Nanobody design against an integration host factor-like domain

The target was an integration host factor-like helix-two turn-helix domain-containing protein from an Actinomycetes bacterium, possibly a single domain of it. The site spanned its N-terminus, first helix and nearby helices and loops, mixing hydrophobic and charged side chains.

Target: MSPALLTELRHEIASLCRQIASGQRSFVSLISLSESSRTAAESYVYVVKALEAEPRIGKVRARRIMTDIGIAERCNIGSLTAHQVEQLKAALHS

Starting nanobody (VHH): EVQLVESGGGLVQPGGSLRLSCAASGSTISRYVVAWYRQAPGKGRELVAGIVGGGRTVYADSVKGRFTISRDNAKNTLYLQMNSLRPEDTAVYYCAFSSVSPGLEVVREYWGQGTLVTVSS

The predicted pose of the binder on its target:
């Protein structure tokens, strides 16, 4: 894969995180997408980076939530199991 | 297994147009970084155009304004519309689908067999 494509993928992931931080999208809506509905960026972003972008969560709470569920820090959204998705939704019920 | 089959290449005069197609089977196109590459005789393979997350497109400077990449998720097909073709666009064109790890390393990469585009008077 071309270095230029990797650079654009990194930019798309950063943009996704900014959209969560601004409230344009929510972490819950992201993890609720079906596999066939996700873009590459939506699949490859780290769970911790997307979760910590939520305005009311932040870095410390994001890692605590993931530790409590047992999700590795370097897990991406596309690698979440259905059970993990439901555990995340339950932890974020607001 | 993911399989990619290119079509639409051929001989065309300078200033002409061609539309390349890349039909995918074995997985859904929307999960991949998708791209067209080309290789002219005696040269290395170079990126022509790609689609990354969110539908964002990337183009080589040499083709901007002349080529358009697109995809049809329902048909599981990637396209390259090539307008205002020039002799220097002569190459074998390949489609490629890439899956990427959390560290942004390529995990799997699938390539078609290529389709020849010749731009000549």
């Amino acid at each position: 894969m071309s270095p230029a494509l990797l650079t654009e993928l990194r930019h798309e992931i950063a943009s996704l995180c900014r959209q969560i931080a601004s409230g344009q999208r929510s972490f819950v809506s992201l993890i609720s997408l079906s596999e066939s509905s996700r873009t590459a960026a939506e699949s490859y972003v780290y769970v911790v980076k997307a979760l910590e972008a939520e305005p009311r969560i932040g870095k410390v709470r994001a890692r605590r939530i993931m530790t409590d569920i047992g999700i590795a820090e370097r897990c991406n959204i596309g690698s979440l199991t259905a059970h993990q998705v439901e555990q995340l939704k339950a932890a974020l019920h607001s | 297994e993911v399989q990619l089959v290119e079509s639409g290449g051929g001989l065309v005069q300078p200033g002409g147009s061609l539309r390349l197609s890349c039909a995918a089977s074995g997985s859904t196109i929307s999960r991949y970084v998708v791209a067209w590459y080309r290789q002219a005789p005696g040269k290395g393979r170079e990126l022509v155009a790609g689609i990354v997350g969110g539908g964002r497109t990337v183009y080589a400077d040499s083709v901007k304004g002349r080529f358009t990449i697109s995809r049809d998720n329902a048909k599981n097909t990637l396209y390259l519309q090539m307008n205002s073709l020039r002799p220097e666009d002569t190459a074998v064109y390949y489609c490629a689908f890439s899956s990427v790890s959390p560290g942004l390393e390529v995990v799997r990469e699938y390539w078609g067999q290529g389709t020849l585009v010749t731009v000549s008077s």

All structures and binding effects here were computed, and none was observed experimentally. Numbering runs sequentially along each chain rather than by an antibody scheme. Target residues are labelled as such, and all others are the nanobody's. Each round edited the parent, the best design up to then, and was compared with it.

Round 1. R31->T/V33->F changed CDR1, where R31 formed a salt bridge with target E35 and V33 lay against target M1, L5 and L9. The variant was predicted to bind worse and was dropped. It could not be placed reliably on the target. Threonine cannot make the salt bridge and phenylalanine may have crowded the hydrophobic patch, so either could have been responsible.

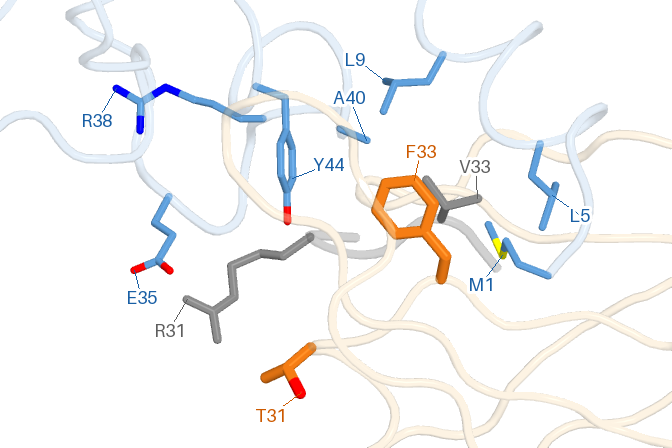
R31->T/V33->F near target M1, L5, L9 and E35, with old side chains gray, new ones orange and target residues blue. These views use one predicted model apiece and draw its polar contacts as dashes; only those that persist from model to model count as bonds in the text.

Round 2. V33->S put a small polar residue where valine met target M1, L5 and L9. This was a predicted loss, leaving the parent in place. The binding mode became uncertain, probably because a hydroxyl is a poor substitute for valine's methyl groups against nonpolar side chains.

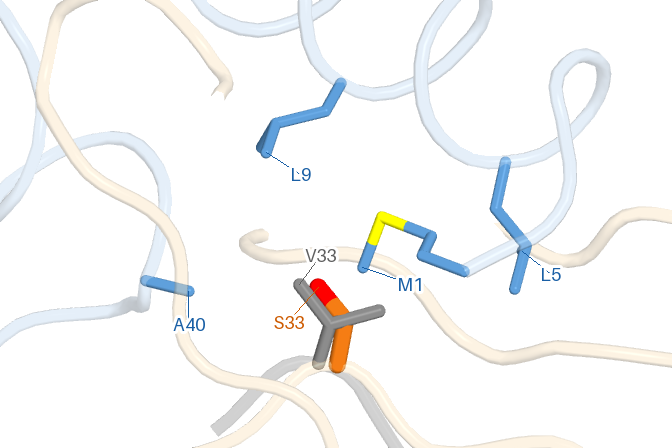
V33->S beside target M1, L5, L9 and A40.

Round 3. G50->I added a branched side chain to CDR2, where glycine had only grazed target L5. It was predicted to destabilize the complex and was not kept. No dependable arrangement emerged, suggesting too little room for isoleucine.

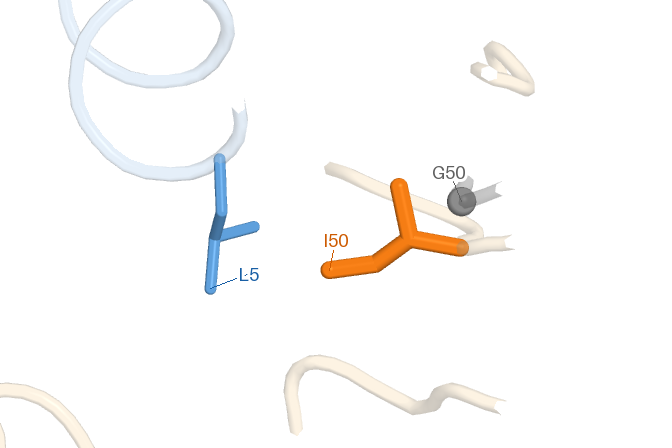
G50->I next to target L5.

Round 4. S99->F/V100->L enlarged two CDR3 residues. S99 had rested on target Y44, and V100 on target M1, L9 and Y44. The pair was predicted to bind better and became the parent. F99 hardly reached target Y44, while L100 kept target M1 and Y44, lost target L9 and added a backbone hydrogen bond to target Y44. V52 picked up target L9, and L104 traded target R10 for target I13 and Y44. Better hydrophobic packing may explain the gain, though neither edit was tested alone.

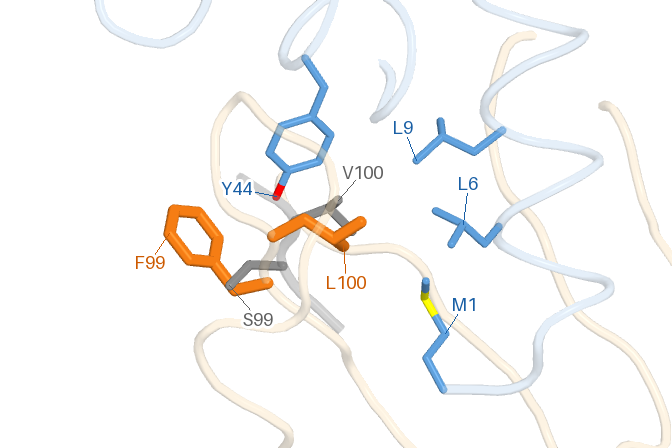
S99->F/V100->L with target M1, L6, L9 and Y44.

Round 5. S30->F/R56->N/V58->E/F99->I touched all three CDRs. S30 had contacted target S36, R56 had paired with target E12, V58 had lain on target L5 and E8, and F99 had skimmed target Y44. Together they gave a predicted gain and were carried forward. N56 replaced the salt bridge with a hydrogen bond to target E12. F30 brushed target R38, T39 and A40, and I99 remained peripheral. E58 kept target L5 but brought a like charge near target E8. These contacts did not clearly explain the gain.

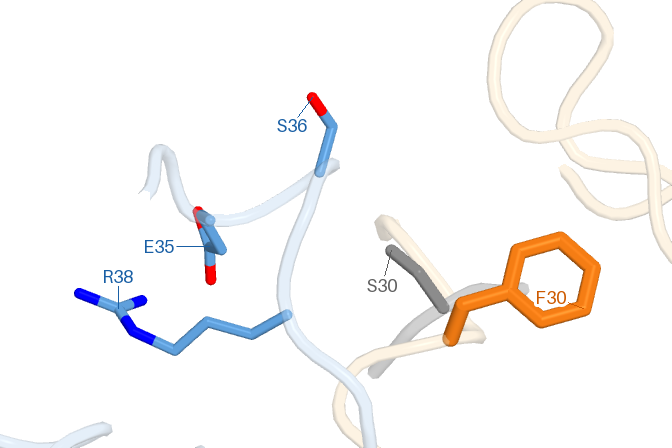
S30->F near target E35, S36 and R38.

Round 6. In F30->L/G53->M/G54->D/P102->I, F30 had lightly touched target R38 to A40, and both CDR2 glycines had grazed target E12 and T39. P102 in CDR3 had packed on target Y46 and made a backbone hydrogen bond to it. The variant was predicted to bind far more weakly and was discarded. Its position on the target was unresolved. Crowding at the glycines, or aspartate near target E12, may have contributed.

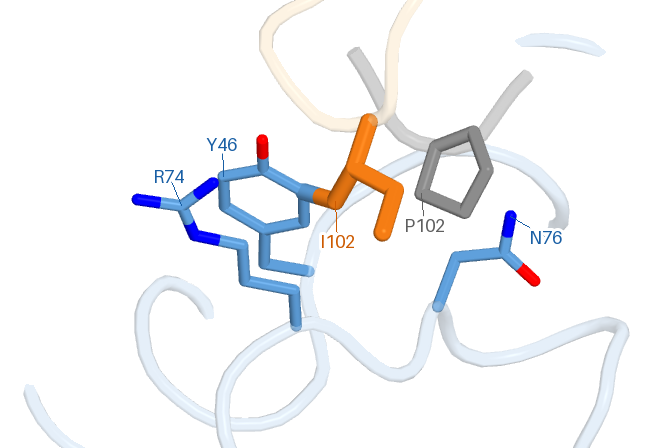
P102->I beside target Y46, R74 and N76.

Round 7. G54->S/V106->N replaced a glycine at the fringe of target E12 and T39, and a CDR3 valine resting on target M1. A large predicted loss ruled the pair out. The model found no convincing complex. Serine may have restricted the CDR2 turn, or asparagine may have suited the methionine poorly.

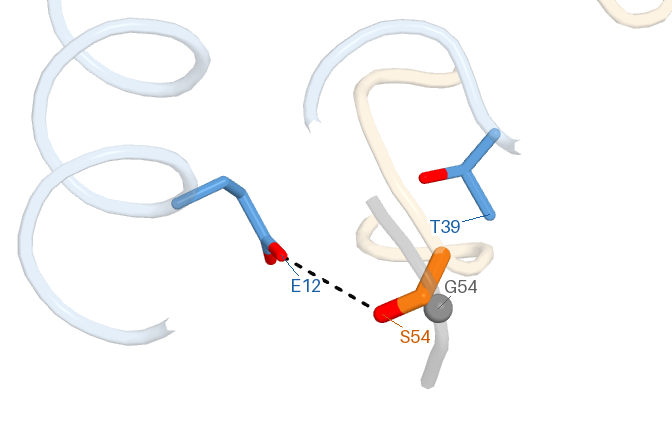
G54->S near target E12 and T39.

Round 8. R31->N/V33->K/N56->K/L100->Y altered the residues holding target E35 (R31), target M1 and L5 (V33), target E12 (N56), and target M1 and Y44 (L100). It was predicted to bind far worse, and the parent stayed. No trustworthy pose was found. Lysine in the hydrophobic patch was a plausible cause, consistent with round 2, but was not isolated.

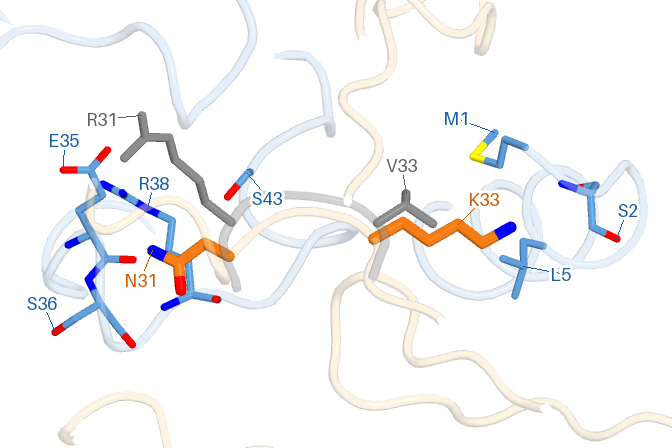
R31->N/V33->K laid onto the parent's pose, with target M1, L5, E35 and S43.

Round 9. F30->S/L104->M restored the original serine where F30 skirted target R38 to A40, and replaced a leucine nestled against target L6, R10, I13 and Y44. The edits were predicted to destabilize the complex greatly and were dropped. S30 returned to target S36, whose backbone lost its hydrogen bond from framework N73. M104 reached target L9, R10 and I13 but left target L6 and Y44. Either rearrangement could have been costly.

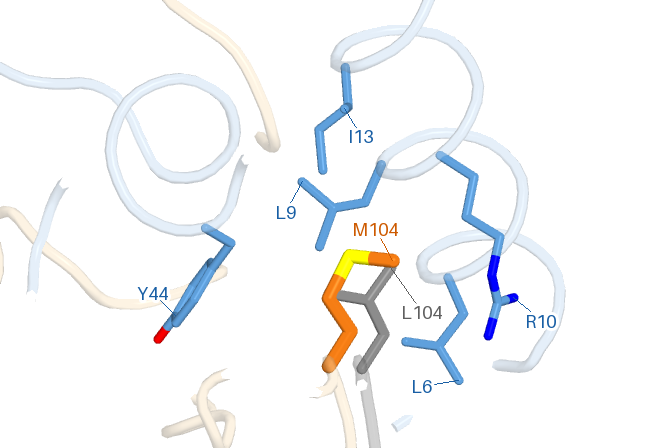
L104->M among target L6, L9, R10, I13 and Y44.

Round 10. G53->R/P102->G changed a glycine just reaching target E12 and T39, and the proline lying on target Y46. The variant was predicted to bind much more weakly and was set aside. It had no well-defined placement. Arginine may not have fitted, or glycine may have loosened CDR3.

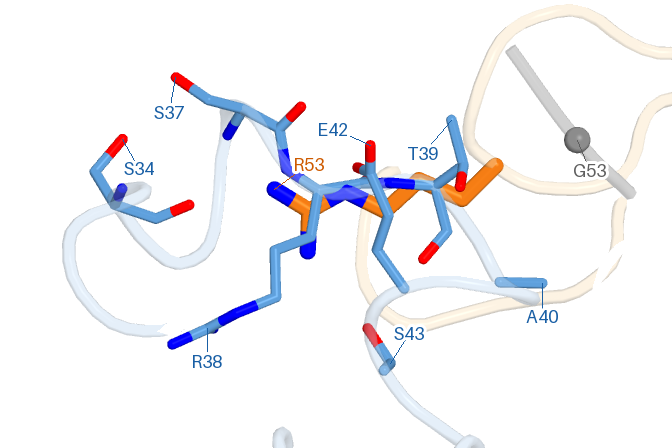
G53->R laid onto the parent's pose, near target S37, R38, T39 and A40.

Round 11. F30->D swapped a ring in light contact with target R38 to A40 for a carboxylate. This edit alone gave a large predicted loss and was not retained. D30 just reached target E35. G103 gained a backbone hydrogen bond to target Y46, but backbone bonds from V52 to target A41 and from N73 to target S36 disappeared. Repulsion from the glutamate, or loss of the ring, may have shifted this side of the interface.

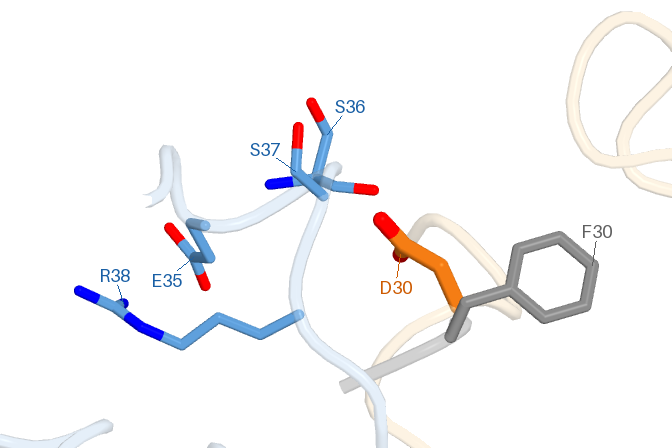
F30->D near target E35, S36, S37 and R38.

Round 12. P102->N replaced the proline that packed on target Y46 and bonded to it through the backbone. The variant was predicted to bind more tightly and became the parent. N102 gave up the packing but kept that bond, and added hydrogen bonds to target N76 and the backbone of target R74. F30 gained a backbone bond with target A40, while L104 lost target I13. An amide can both donate and accept hydrogen bonds, which probably suited this polar loop.

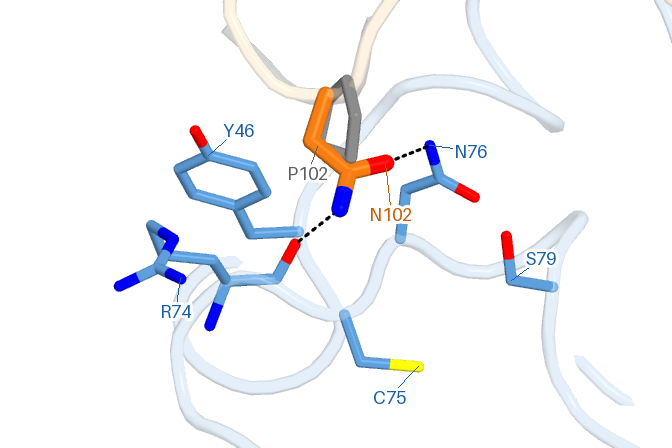
P102->N with target Y46, R74, C75 and N76.

Round 13. Y32->T/G50->I/L100->F/L104->V mostly concerned target Y44, touched by Y32, L100 and L104. L100 also met target M1, L104 met target L6 and R10, and G50 grazed target L5. The set was predicted to bind much worse and was rejected. No credible pose remained. G50->I had already been unfavorable alone, and disturbed packing around the tyrosine may have added to it.

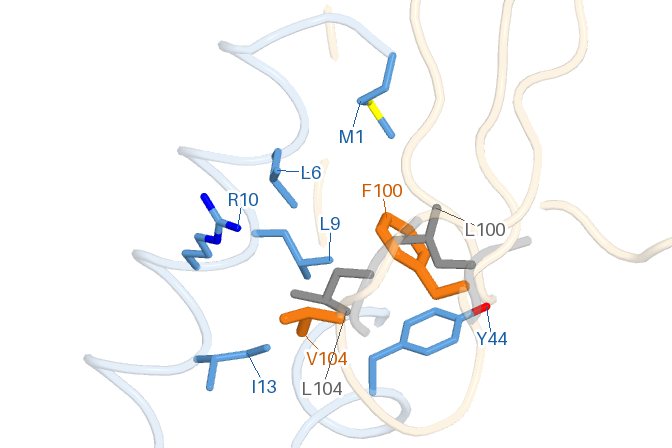
L100->F/L104->V with target M1, L6, R10 and Y44.

Round 14. R31->T/N56->K changed two polar contacts. R31 had a salt bridge to target E35 and a backbone hydrogen bond to target S43, and N56 bonded to target E12. The result was a large predicted loss, so the parent stood. T31 merely packed on target E35. K56 formed a salt bridge with target E12, but V52 lost target L9 and its backbone bond with target A40. The new ion pair apparently did not make up for these losses.

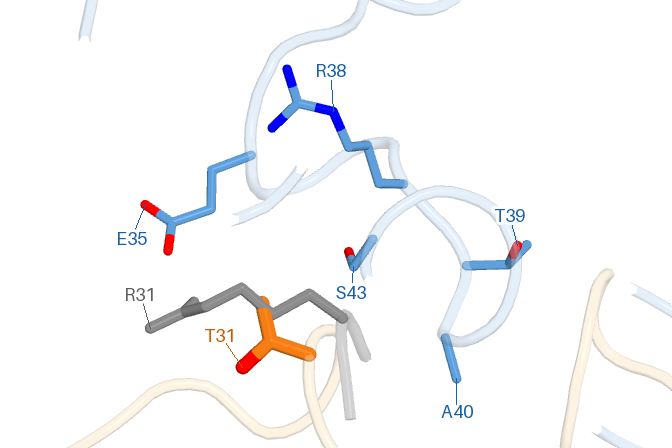
R31->T near target E35, R38 and S43.

Round 15. G53->I/G54->S/N56->G/L104->T replaced both glycines bordering target T39, the asparagine bonded to target E12, and the leucine on target L6, R10 and Y44. It was predicted to destabilize the complex severely and went no further. The nanobody could not be positioned with confidence. A reshaped CDR2 and a shorter, more polar residue at 104 were both possible causes.

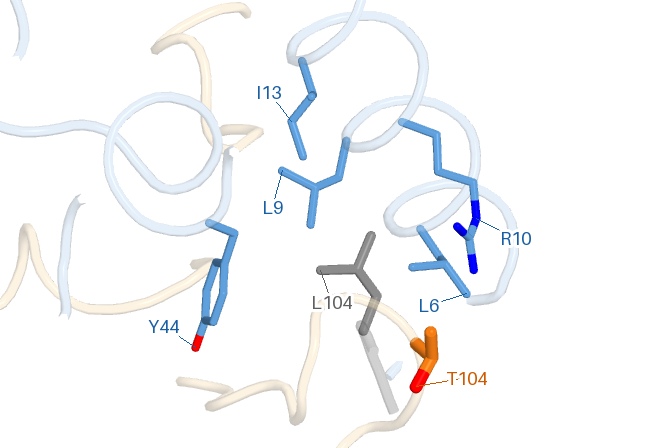
L104->T laid onto the parent's pose, among target L6, R10, I13 and Y44.

Round 16. T28->K/R31->H edited CDR1, where T28 lay on target S36 and R31 engaged target E35 and S43. The pair was predicted to bind far more weakly and was dropped. K28 made no lasting contact, and H31 touched target E35 without a salt bridge. F30 and V52 both lost their backbone bonds with target A40. Histidine, shorter and mostly neutral, probably could not stand in for arginine, though K28 may have shared the cost.

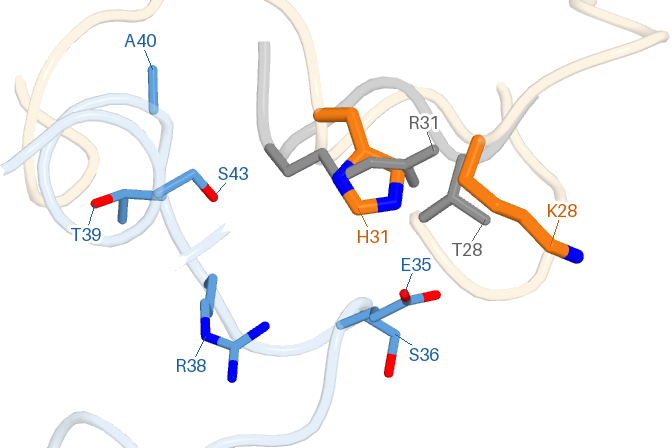
T28->K/R31->H with target E35, S36, A40 and S43.

Round 17. N102->R/L104->K placed positive charges in CDR3, where N102 bonded to target Y46, R74 and N76 and L104 packed on target L6, R10 and Y44. A large predicted loss left the parent unchanged. The pose was too uncertain to read, but repulsion from target R74 and R10 was plausible.

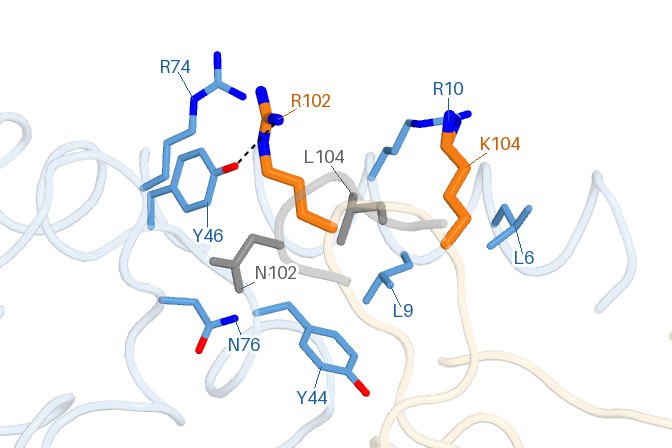
N102->R/L104->K with target R10, Y44, Y46, R74 and N76.

Round 18. L104->V shortened the side chain lying on target L6, R10 and Y44. It was predicted to bind far worse and was not adopted. V104 only brushed these residues and target L9 and I13, and CDR1 lost backbone bonds to target A40 and S43. Valine seemed too short to fill the space, so hydrophobicity alone was not enough.

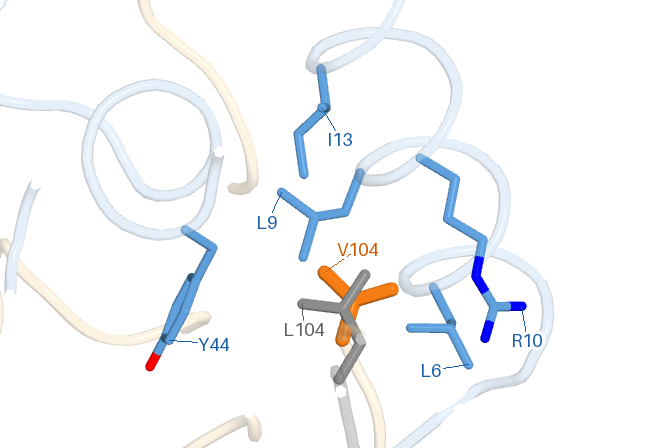
L104->V among target L6, L9, R10, I13 and Y44.

Round 19. In F30->L/G53->E/G54->L/I99->L, F30 had a backbone bond with target A40, the glycines bordered target T39, and I99 skimmed target Y44. The combination gave a large predicted loss and was discarded. L30 moved to target S36, E53 and L54 packed on target T39, and L99 stayed marginal. E53 also sat close to the like-charged target E12. That repulsion, and lost backbone bonds to target A40, A41 and S43, probably outweighed the added packing.

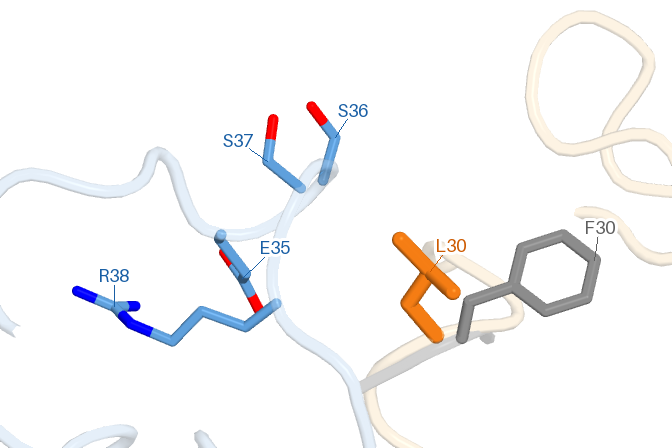
F30->L near target E35, S36, S37 and R38.

The best design came from round 12 and carried S30->F/R56->N/V58->E/S99->I/V100->L/P102->N. It was predicted to bind far better than the start, with moderate confidence in the modelled interface.

Final nanobody: EVQLVESGGGLVQPGGSLRLSCAASGSTIFRYVVAWYRQAPGKGRELVAGIVGGGNTEYADSVKGRFTISRDNAKNTLYLQMNSLRPEDTAVYYCAFSILSNGLEVVREYWGQGTLVTVSS

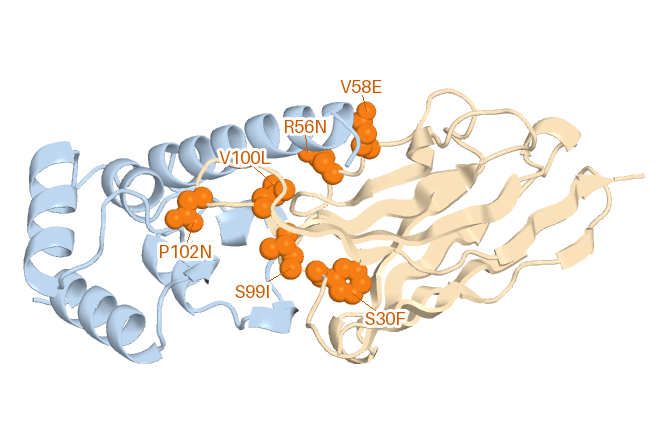
The final complex, with the target pale blue, the nanobody pale orange and side chains that differ from the start as orange spheres.

For this target, the predictions favored well-fitted hydrophobic side chains over target M1, L5, L6 and Y44. Single edits supported valine at 33 and leucine at 104, while L100 arrived as part of a pair. They favored asparagine at 102 for hydrogen bonding to the target's R74 to N76 loop, and phenylalanine over aspartate at 30. Keeping R31 opposite target E35 and N56 opposite target E12 also looked preferable, on evidence from combined edits only.

The predictions argued against bulk at 50, a polar residue at 33 and a shorter one at 104. Every variant that replaced G53 or G54 was a predicted loss, though always alongside other edits. Backbone hydrogen bonds to target S36, A40, A41 and S43 often vanished in lower-ranked variants, so preserving them appeared more valuable than adding a salt bridge or extra packing.